Reading substitutions in an antibody against an Enterococcus fibronectin type-III domain

The antibody Fv in this exercise covers a patch of strands and adjoining loops on a fibronectin type-III domain-containing protein from Enterococcus. The patch mixes glutamates and basic residues with small polar side chains and a short hydrophobic stretch of loop.

Target sequence: MAPDAPSIEVTAGDGKVSYKLTDPSGASDITGYKILYRTGSAIFTEKEVTTKTGDISGLTNGSEYEFKAQTKNEIGYGKESAIVKITPTPA

Starting antibody: VH: EVQLVESGGGLVQPGGSLRLSCAASGFTIDNAYMHWVRQAPGKGLEWVASIYTDDGETSYADSVKGRFTISADTSKNTAYLQMNSLRAEDTAVYYCARFESVRVDEDGTTWLVLKYWGQGTLVTVSS VL: DIQMTQSPSSLSASVGDRVTITCRASQSISNRLAWYQQKPGKAPKLLIYSASILESGVPSRFSGSRSGTDFTLTISSLQPEDFATYYCQQLLQYPLTFGQGTKVEIK

In silico complex, binder last:
Amino acid sequence: MAPDAPSIEVTAGDGKVSYKLTDPSGASDITGYKILYRTGSAIFTEKEVTTKTGDISGLTNGSEYEFKAQTKNEIGYGKESAIVKITPTPA
Amino acid sequence: EVQLVESGGGLVQPGGSLRLSCAASGFTIDNAYMHWVRQAPGKGLEWVASIYTDDGETSYADSVKGRFTISADTSKNTAYLQMNSLRAEDTAVYYCARFESVRVDEDGTTWLVLKYWGQGTLVTVSS
Amino acid sequence: DIQMTQSPSSLSASVGDRVTITCRASQSISNRLAWYQQKPGKAPKLLIYSASILESGVPSRFSGSRSGTDFTLTISSLQPEDFATYYCQQLLQYPLTFGQGTKVEIK
């Protein structure tokens, strides 16, 4: 079975967003994560990561971004988290 | 061995309906973006509709909104395009296509691109 | 909606010629641009994604570049098998708009 959804918390930075992922309850076979983000009506940009904390850089200050995440196991990427919104701000 | 095969094209009168199918093999359409792109005879490519099979979110070109419905049945590994209220300008070859995630940098960024296409099915809307 | 203006609409060239096709986006799309080749009676074939990255199996005579909202597909030395119609497509946001196409004819 593909995994259940993680949760994602985000913190605004200058041209970036810092994320923190929490594994779904009972998961033990996770091999990675995908961060999905967008602003406006864009197609989500995807970033594959192996760590539960990190930064997404190259973002536009003042633009509101939507973030969501998935967990991965040997079957593949599973359910998506809820969307969280955040706006990067200049230092 | 990834393959998309469209079917269901044919001749239909204006105002009629037709349902196209896109059967996938060599991969599952779970958590996938499936698309329909059409090409009128002698004309260019026009994106028609998309569905994300995980949550069922859909998008449509303005030219087909309210008349066409994209759907997917992951248990049959098949996407569909229900076309209602057909018009002469809907005459085209209809291609099924699928996004593939491709890596664009060393940081793990991936973008979605239309890598896999079917060979198309012809829909002719004529009296 | 993002409009993709592709030029020229057609061109004729000889084998060995350098061919350049341009596509302009009506607003910034970053590198979210793909190029396709389509031969008569066939489905489009992905050539280039992310404006400049060649798809696997595509000959190195094909290249893509970006300057702002202007995108260029170049065939460095045209071959007989390159007789086809070429399309750009923006992949930033829905609707996923294509350029109108460029028909390349061999003299």

Residues are numbered sequentially along each chain, without an antibody numbering scheme. Antibody residues are labelled heavy or light, and all others belong to the target. Every structure and effect here comes from computing and comparing models of the complex, and none is measured. Each design makes one substitution in the baseline, the best design up to that point.

We begin with heavy S101V, in CDR-H3. Of the two, the baseline and this variant, the better predicted binder is the baseline. Heavy Ser101 hydrogen bonds to Glu46, on a target strand, whereas the valine variant cannot be placed reliably. Valine has no hydroxyl to offer a carboxylate and takes more room, either of which could explain the loss. Serine stays.

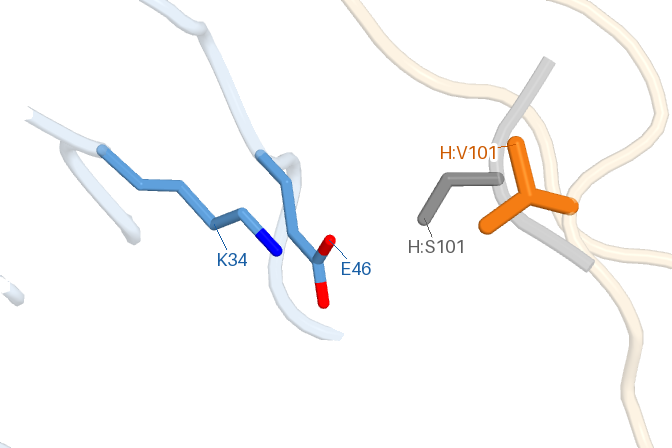
Heavy S101V is shown with the old side chain in gray, the new one in orange, and target Lys34 and Glu46 in blue. In every panel, a dashed line is a polar contact in that particular model; the text counts only contacts that most of the models share.

After heavy N31D, in CDR-H1, the predicted affinity is about the same. The asparagine has no consistent partner on the target. Aspartate gains a hydrogen bond to Gln70 but brings its negative charge near Glu80, so benefit and cost may cancel. The baseline is unchanged.

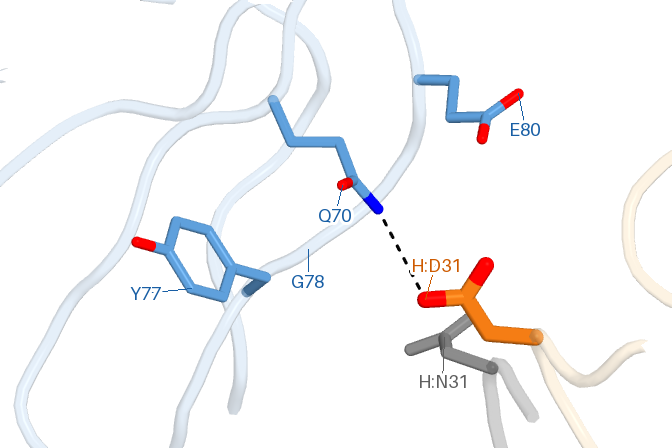
Heavy N31D appears with target Gln70, Tyr77, Gly78 and Glu80.

The antibody is next changed by heavy G108D, in CDR-H3. What follows for modelled binding is impairment. Heavy Gly108 forms a backbone-to-backbone hydrogen bond with Glu48, and the variant yields no dependable structure to compare. A carboxylate beside that glutamate may be unwelcome, though this is only an inference. We keep glycine.

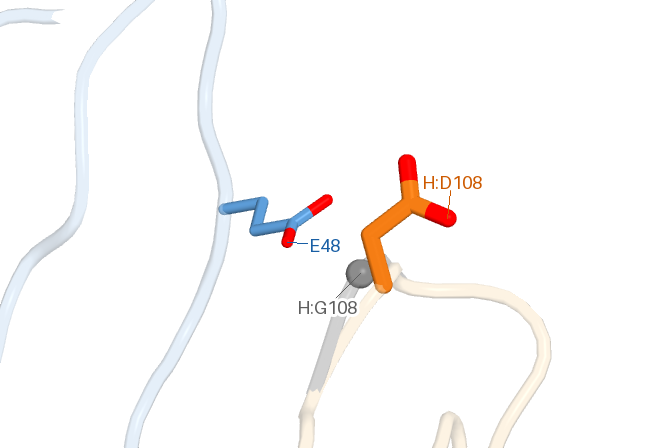
Heavy G108D is drawn beside target Glu48.

Between the baseline and heavy T110D, also in CDR-H3, the variant is predicted to be the better binder by far. Threonine hydrogen bonds to Glu46, pairs with its backbone as well, and rests against Glu48. Aspartate retains only the backbone pairing and sits close to the like charge of Glu46, which hardly explains a gain. Elsewhere, however, heavy Asp107 acquires a backbone hydrogen bond to Lys47, so the loop may settle better along the strand. Heavy T110D enters the baseline.

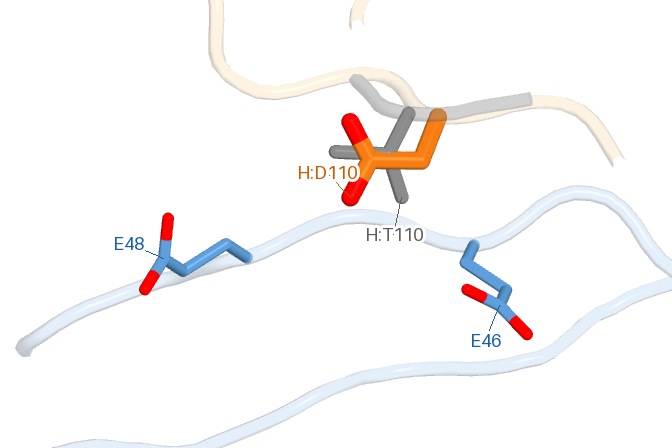
Heavy T110D is shown with target Glu46 and Glu48.

After heavy Y33L, in CDR-H1, the computed affinity is much lower. The tyrosine only grazes Phe44, and leucine makes no lasting contact. The larger change is at heavy Tyr52, which leaves Glu80 to lie against Phe44 and hydrogen bond to its backbone. This suggests that heavy Tyr33 holds its neighbor in position, a job that needs little direct contact with the target. It is retained.

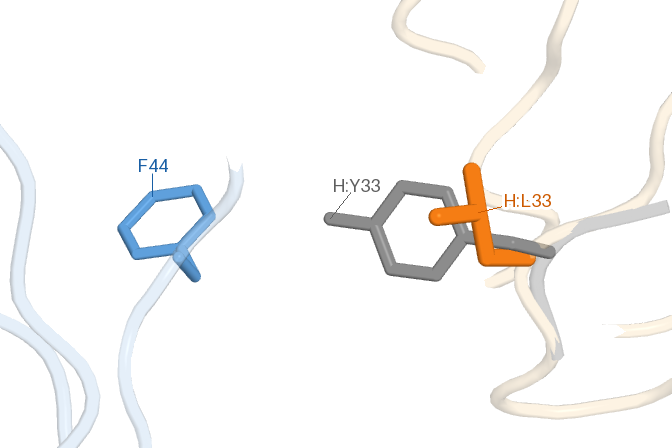
Heavy Y33L appears alongside target Phe44.

The next substitution is light Q93R, in CDR-L3, and what follows is enhanced predicted binding. Glutamine merely brushes Ser41, Ala42 and Ile43. Arginine hydrogen bonds to Ser41 and packs against Ala42, probably because its long side chain offers both a nonpolar stem and a hydrogen-bonding tip to this loop. Light Q93R is carried forward.

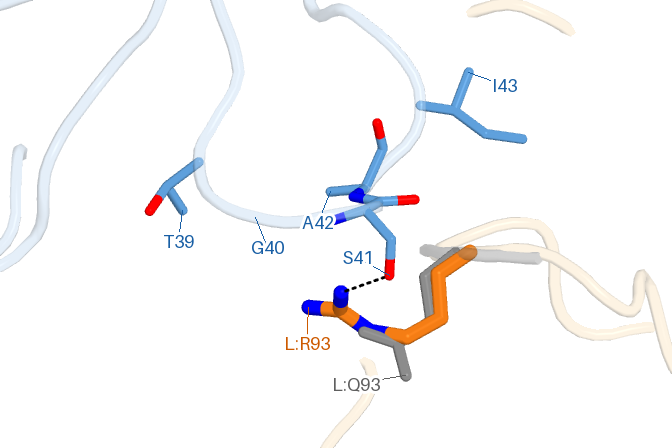
Light Q93R is shown with the target loop from Thr39 to Ile43.

Set against light R32K, in CDR-L1, the baseline is expected to bind far better. Both side chains are positive and both hydrogen bond to Thr45, so the contacts do not explain the gap. The reach and flat shape of arginine's guanidinium group may matter. Arginine stays, a reminder that a conservative substitution can be costly.

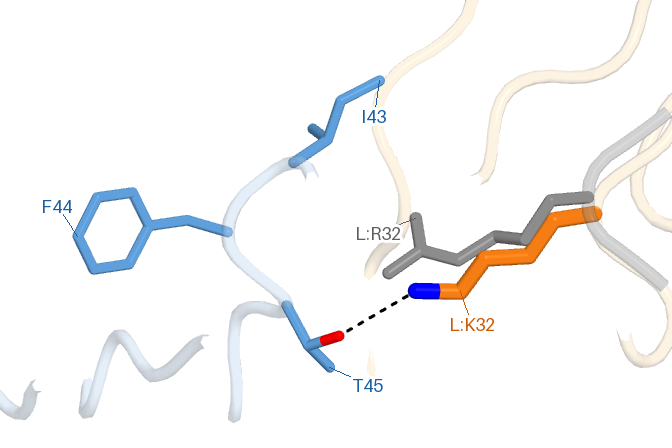
Light R32K is drawn with target Ile43, Phe44 and Thr45.

With heavy Y52K, in CDR-H2, the modelled affinity is essentially unchanged. Tyrosine lies against Glu80 and hydrogen bonds to it. Lysine forms a salt bridge with Glu80 instead, but also approaches the positive Lys68, which may offset the attraction. The substitution is not adopted.

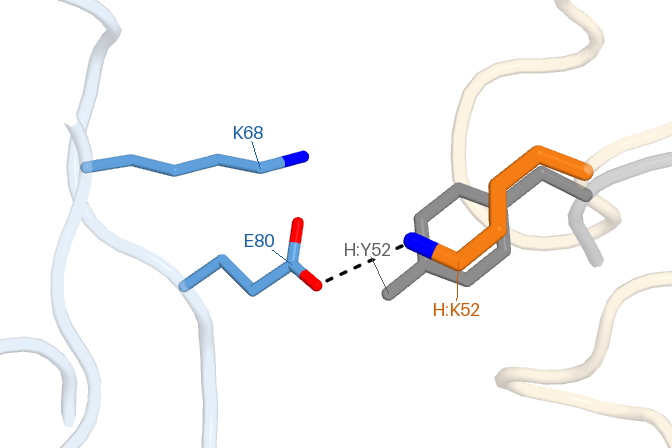
Heavy Y52K appears with target Lys68 and Glu80.

Back in CDR-H3, the design is changed by heavy S101N. The predicted consequence is impaired binding. Asparagine hydrogen bonds to Glu46 just as serine does, so that bond alone cannot account for the preference. Since valine also loses, the simplest reading is that this site favors a small side chain. Serine remains.

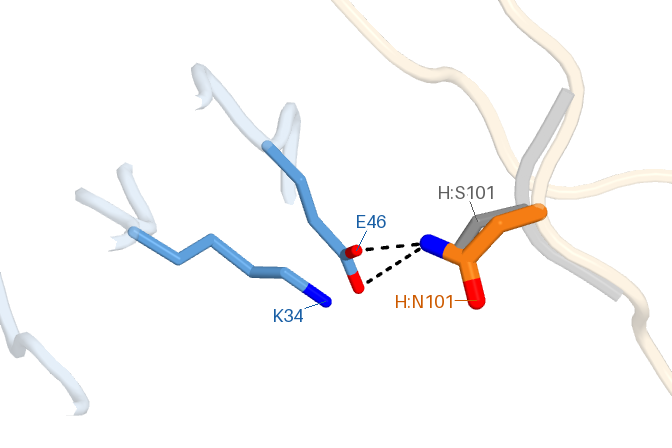
Heavy S101N is shown near target Lys34 and Glu46.

Of the baseline and light L92G, in CDR-L3, the baseline is by far the stronger predicted binder. Light Leu92 pairs its backbone with that of Ile43, while the glycine variant's placement is uncertain. Glycine could make the same bond in principle, but the leucine side chain may support the loop shape that presents it. We keep leucine.

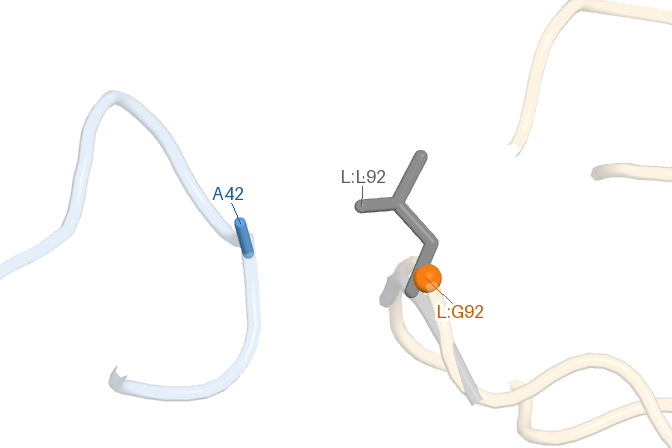
Light L92G is laid onto the earlier design's pose, beside target Ala42.

After light L92R, the expected affinity is much lower. The backbone hydrogen bond to Ile43 survives, leaving the drop unexplained by contacts. Together with the glycine result, this suggests that leucine's size and hydrophobic character help organize the loop. The baseline stands.

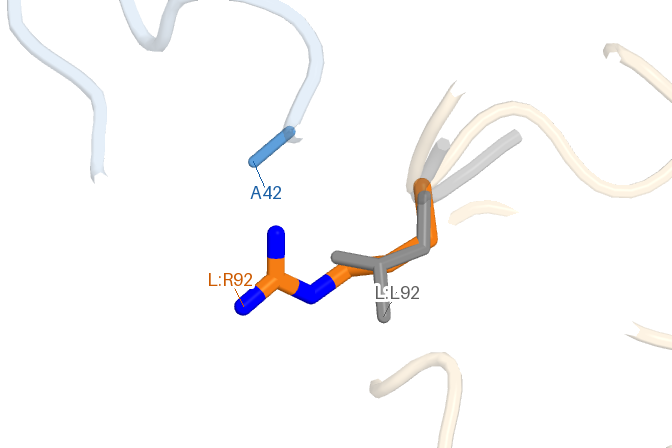
Light L92R is drawn with target Ala42.

Now CDR-H3 is changed by heavy G108S, with no net effect on computed binding. Serine preserves the backbone hydrogen bond with Glu48 and adds some packing against it. Glycine is therefore not essential in these models, and aspartate's earlier loss more likely reflects its charge or size. With nothing gained, glycine stays.

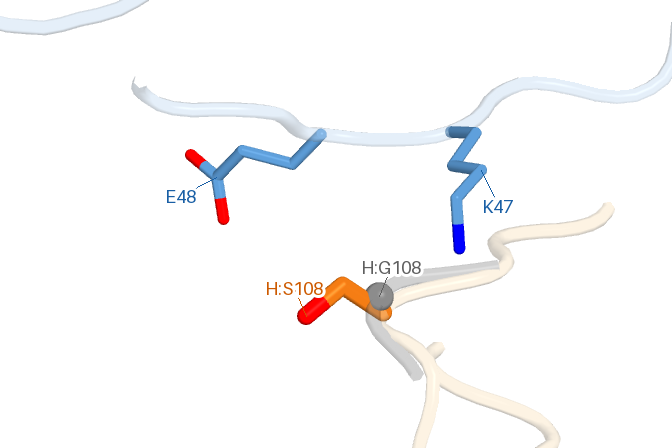
Heavy G108S appears with target Lys47 and Glu48.

Between the baseline and light L96M, in CDR-L3, the better predicted binder is the variant. Both residues pack against Ile43, so there is no new partner to explain the gain. Unbranched, flexible methionine may simply fit the isoleucine more closely. Light L96M joins the baseline.

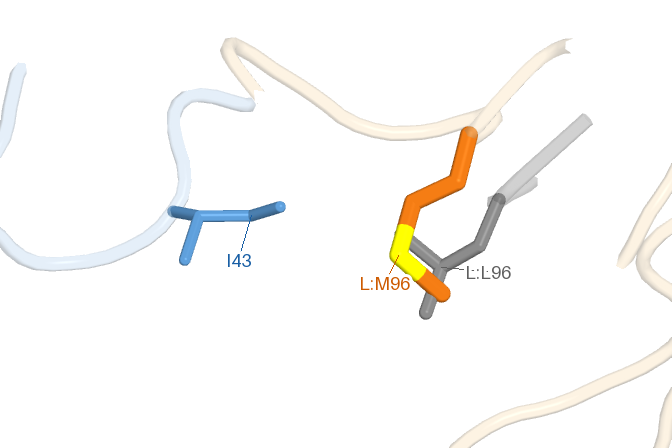
Light L96M is shown next to target Ile43.

After light Y94L, in the same loop, the predicted affinity is lower. Leucine keeps the backbone pairing with Ser41 but loses tyrosine's additional hydrogen bonding to that residue and its packing against Ile43. Light Arg32 gains a hydrogen bond to the Ile43 backbone, apparently too little to compensate. The aromatic ring probably covers this hydrophobic spot better, and tyrosine is retained.

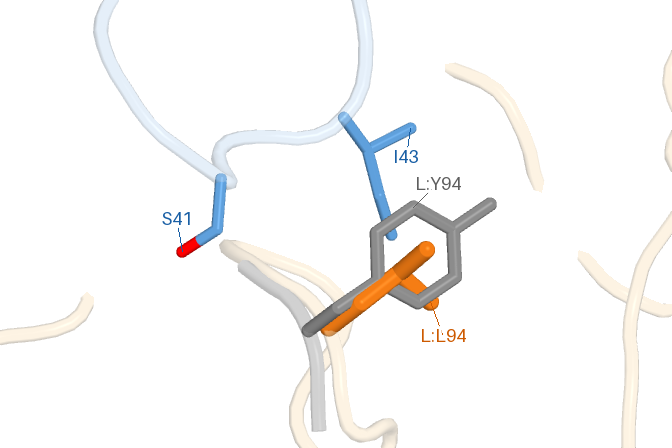
Light Y94L is drawn with target Ser41 and Ile43.

The antibody is changed by light R32Y, in CDR-L1. What follows for modelled binding is severe impairment. Arginine hydrogen bonds to Thr45, but the tyrosine variant gives no trustworthy arrangement to inspect. Since neither lysine's charge nor tyrosine's flat ring substitutes for it, the site may need arginine's combination of charge and shape. The baseline is kept.

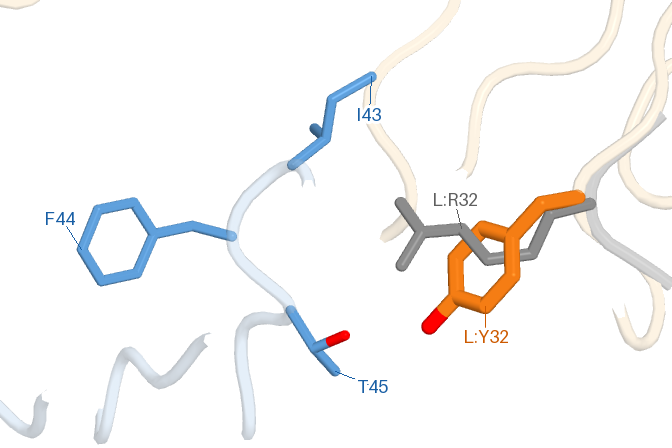
Light R32Y is superimposed on the earlier design's pose, with target Ile43, Phe44 and Thr45.

The best design overall carries heavy T110D, light Q93R and light L96M. Its interface is modelled with confidence, and it is predicted to bind far better than the starting antibody.

Final antibody: VH: EVQLVESGGGLVQPGGSLRLSCAASGFTIDNAYMHWVRQAPGKGLEWVASIYTDDGETSYADSVKGRFTISADTSKNTAYLQMNSLRAEDTAVYYCARFESVRVDEDGTDWLVLKYWGQGTLVTVSS VL: DIQMTQSPSSLSASVGDRVTITCRASQSISNRLAWYQQKPGKAPKLLIYSASILESGVPSRFSGSRSGTDFTLTISSLQPEDFATYYCQQLLRYPMTFGQGTKVEIK

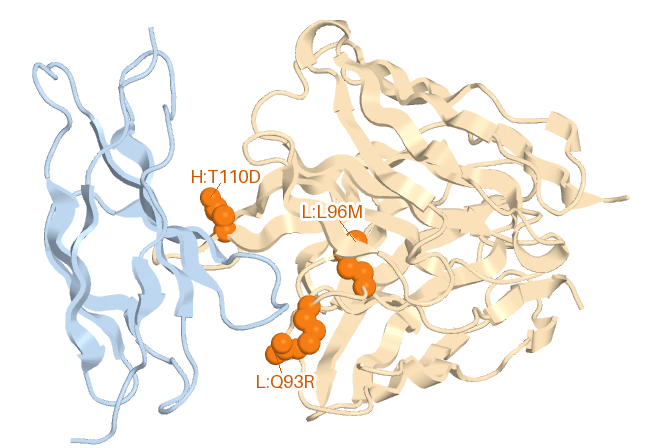
The whole final complex shows the target in pale blue and the antibody in pale orange, with the substituted side chains as orange spheres.

For this target, the predictions favor an antibody that follows the backbone from Ser41 to Glu48 and surrounds Ile43 with hydrophobic side chains. On the loop, light Leu92 and light Tyr94 supply backbone hydrogen bonds, while light Tyr94, light Met96, heavy Phe99 and heavy Leu112 cover Ile43. Arginine is preferred at light 32, facing Thr45, and at light 93, where packing against Ala42 persists in the final model although the Ser41 hydrogen bond does not.

Along the strand, the models favor a small serine at heavy 101, glycine or serine at heavy 108, and aspartate at heavy 110 despite nearby Glu46. Heavy Arg103, never varied, forms a salt bridge with Glu48. Opposite Glu80, either tyrosine or lysine serves at heavy 52. The predictions argue against larger residues at heavy 101, aspartate at heavy 108, and leucine in place of light Tyr94. They weigh most strongly against the replacements tried for heavy Tyr33, light Arg32 and light Leu92, even where the visible hydrogen bond is preserved.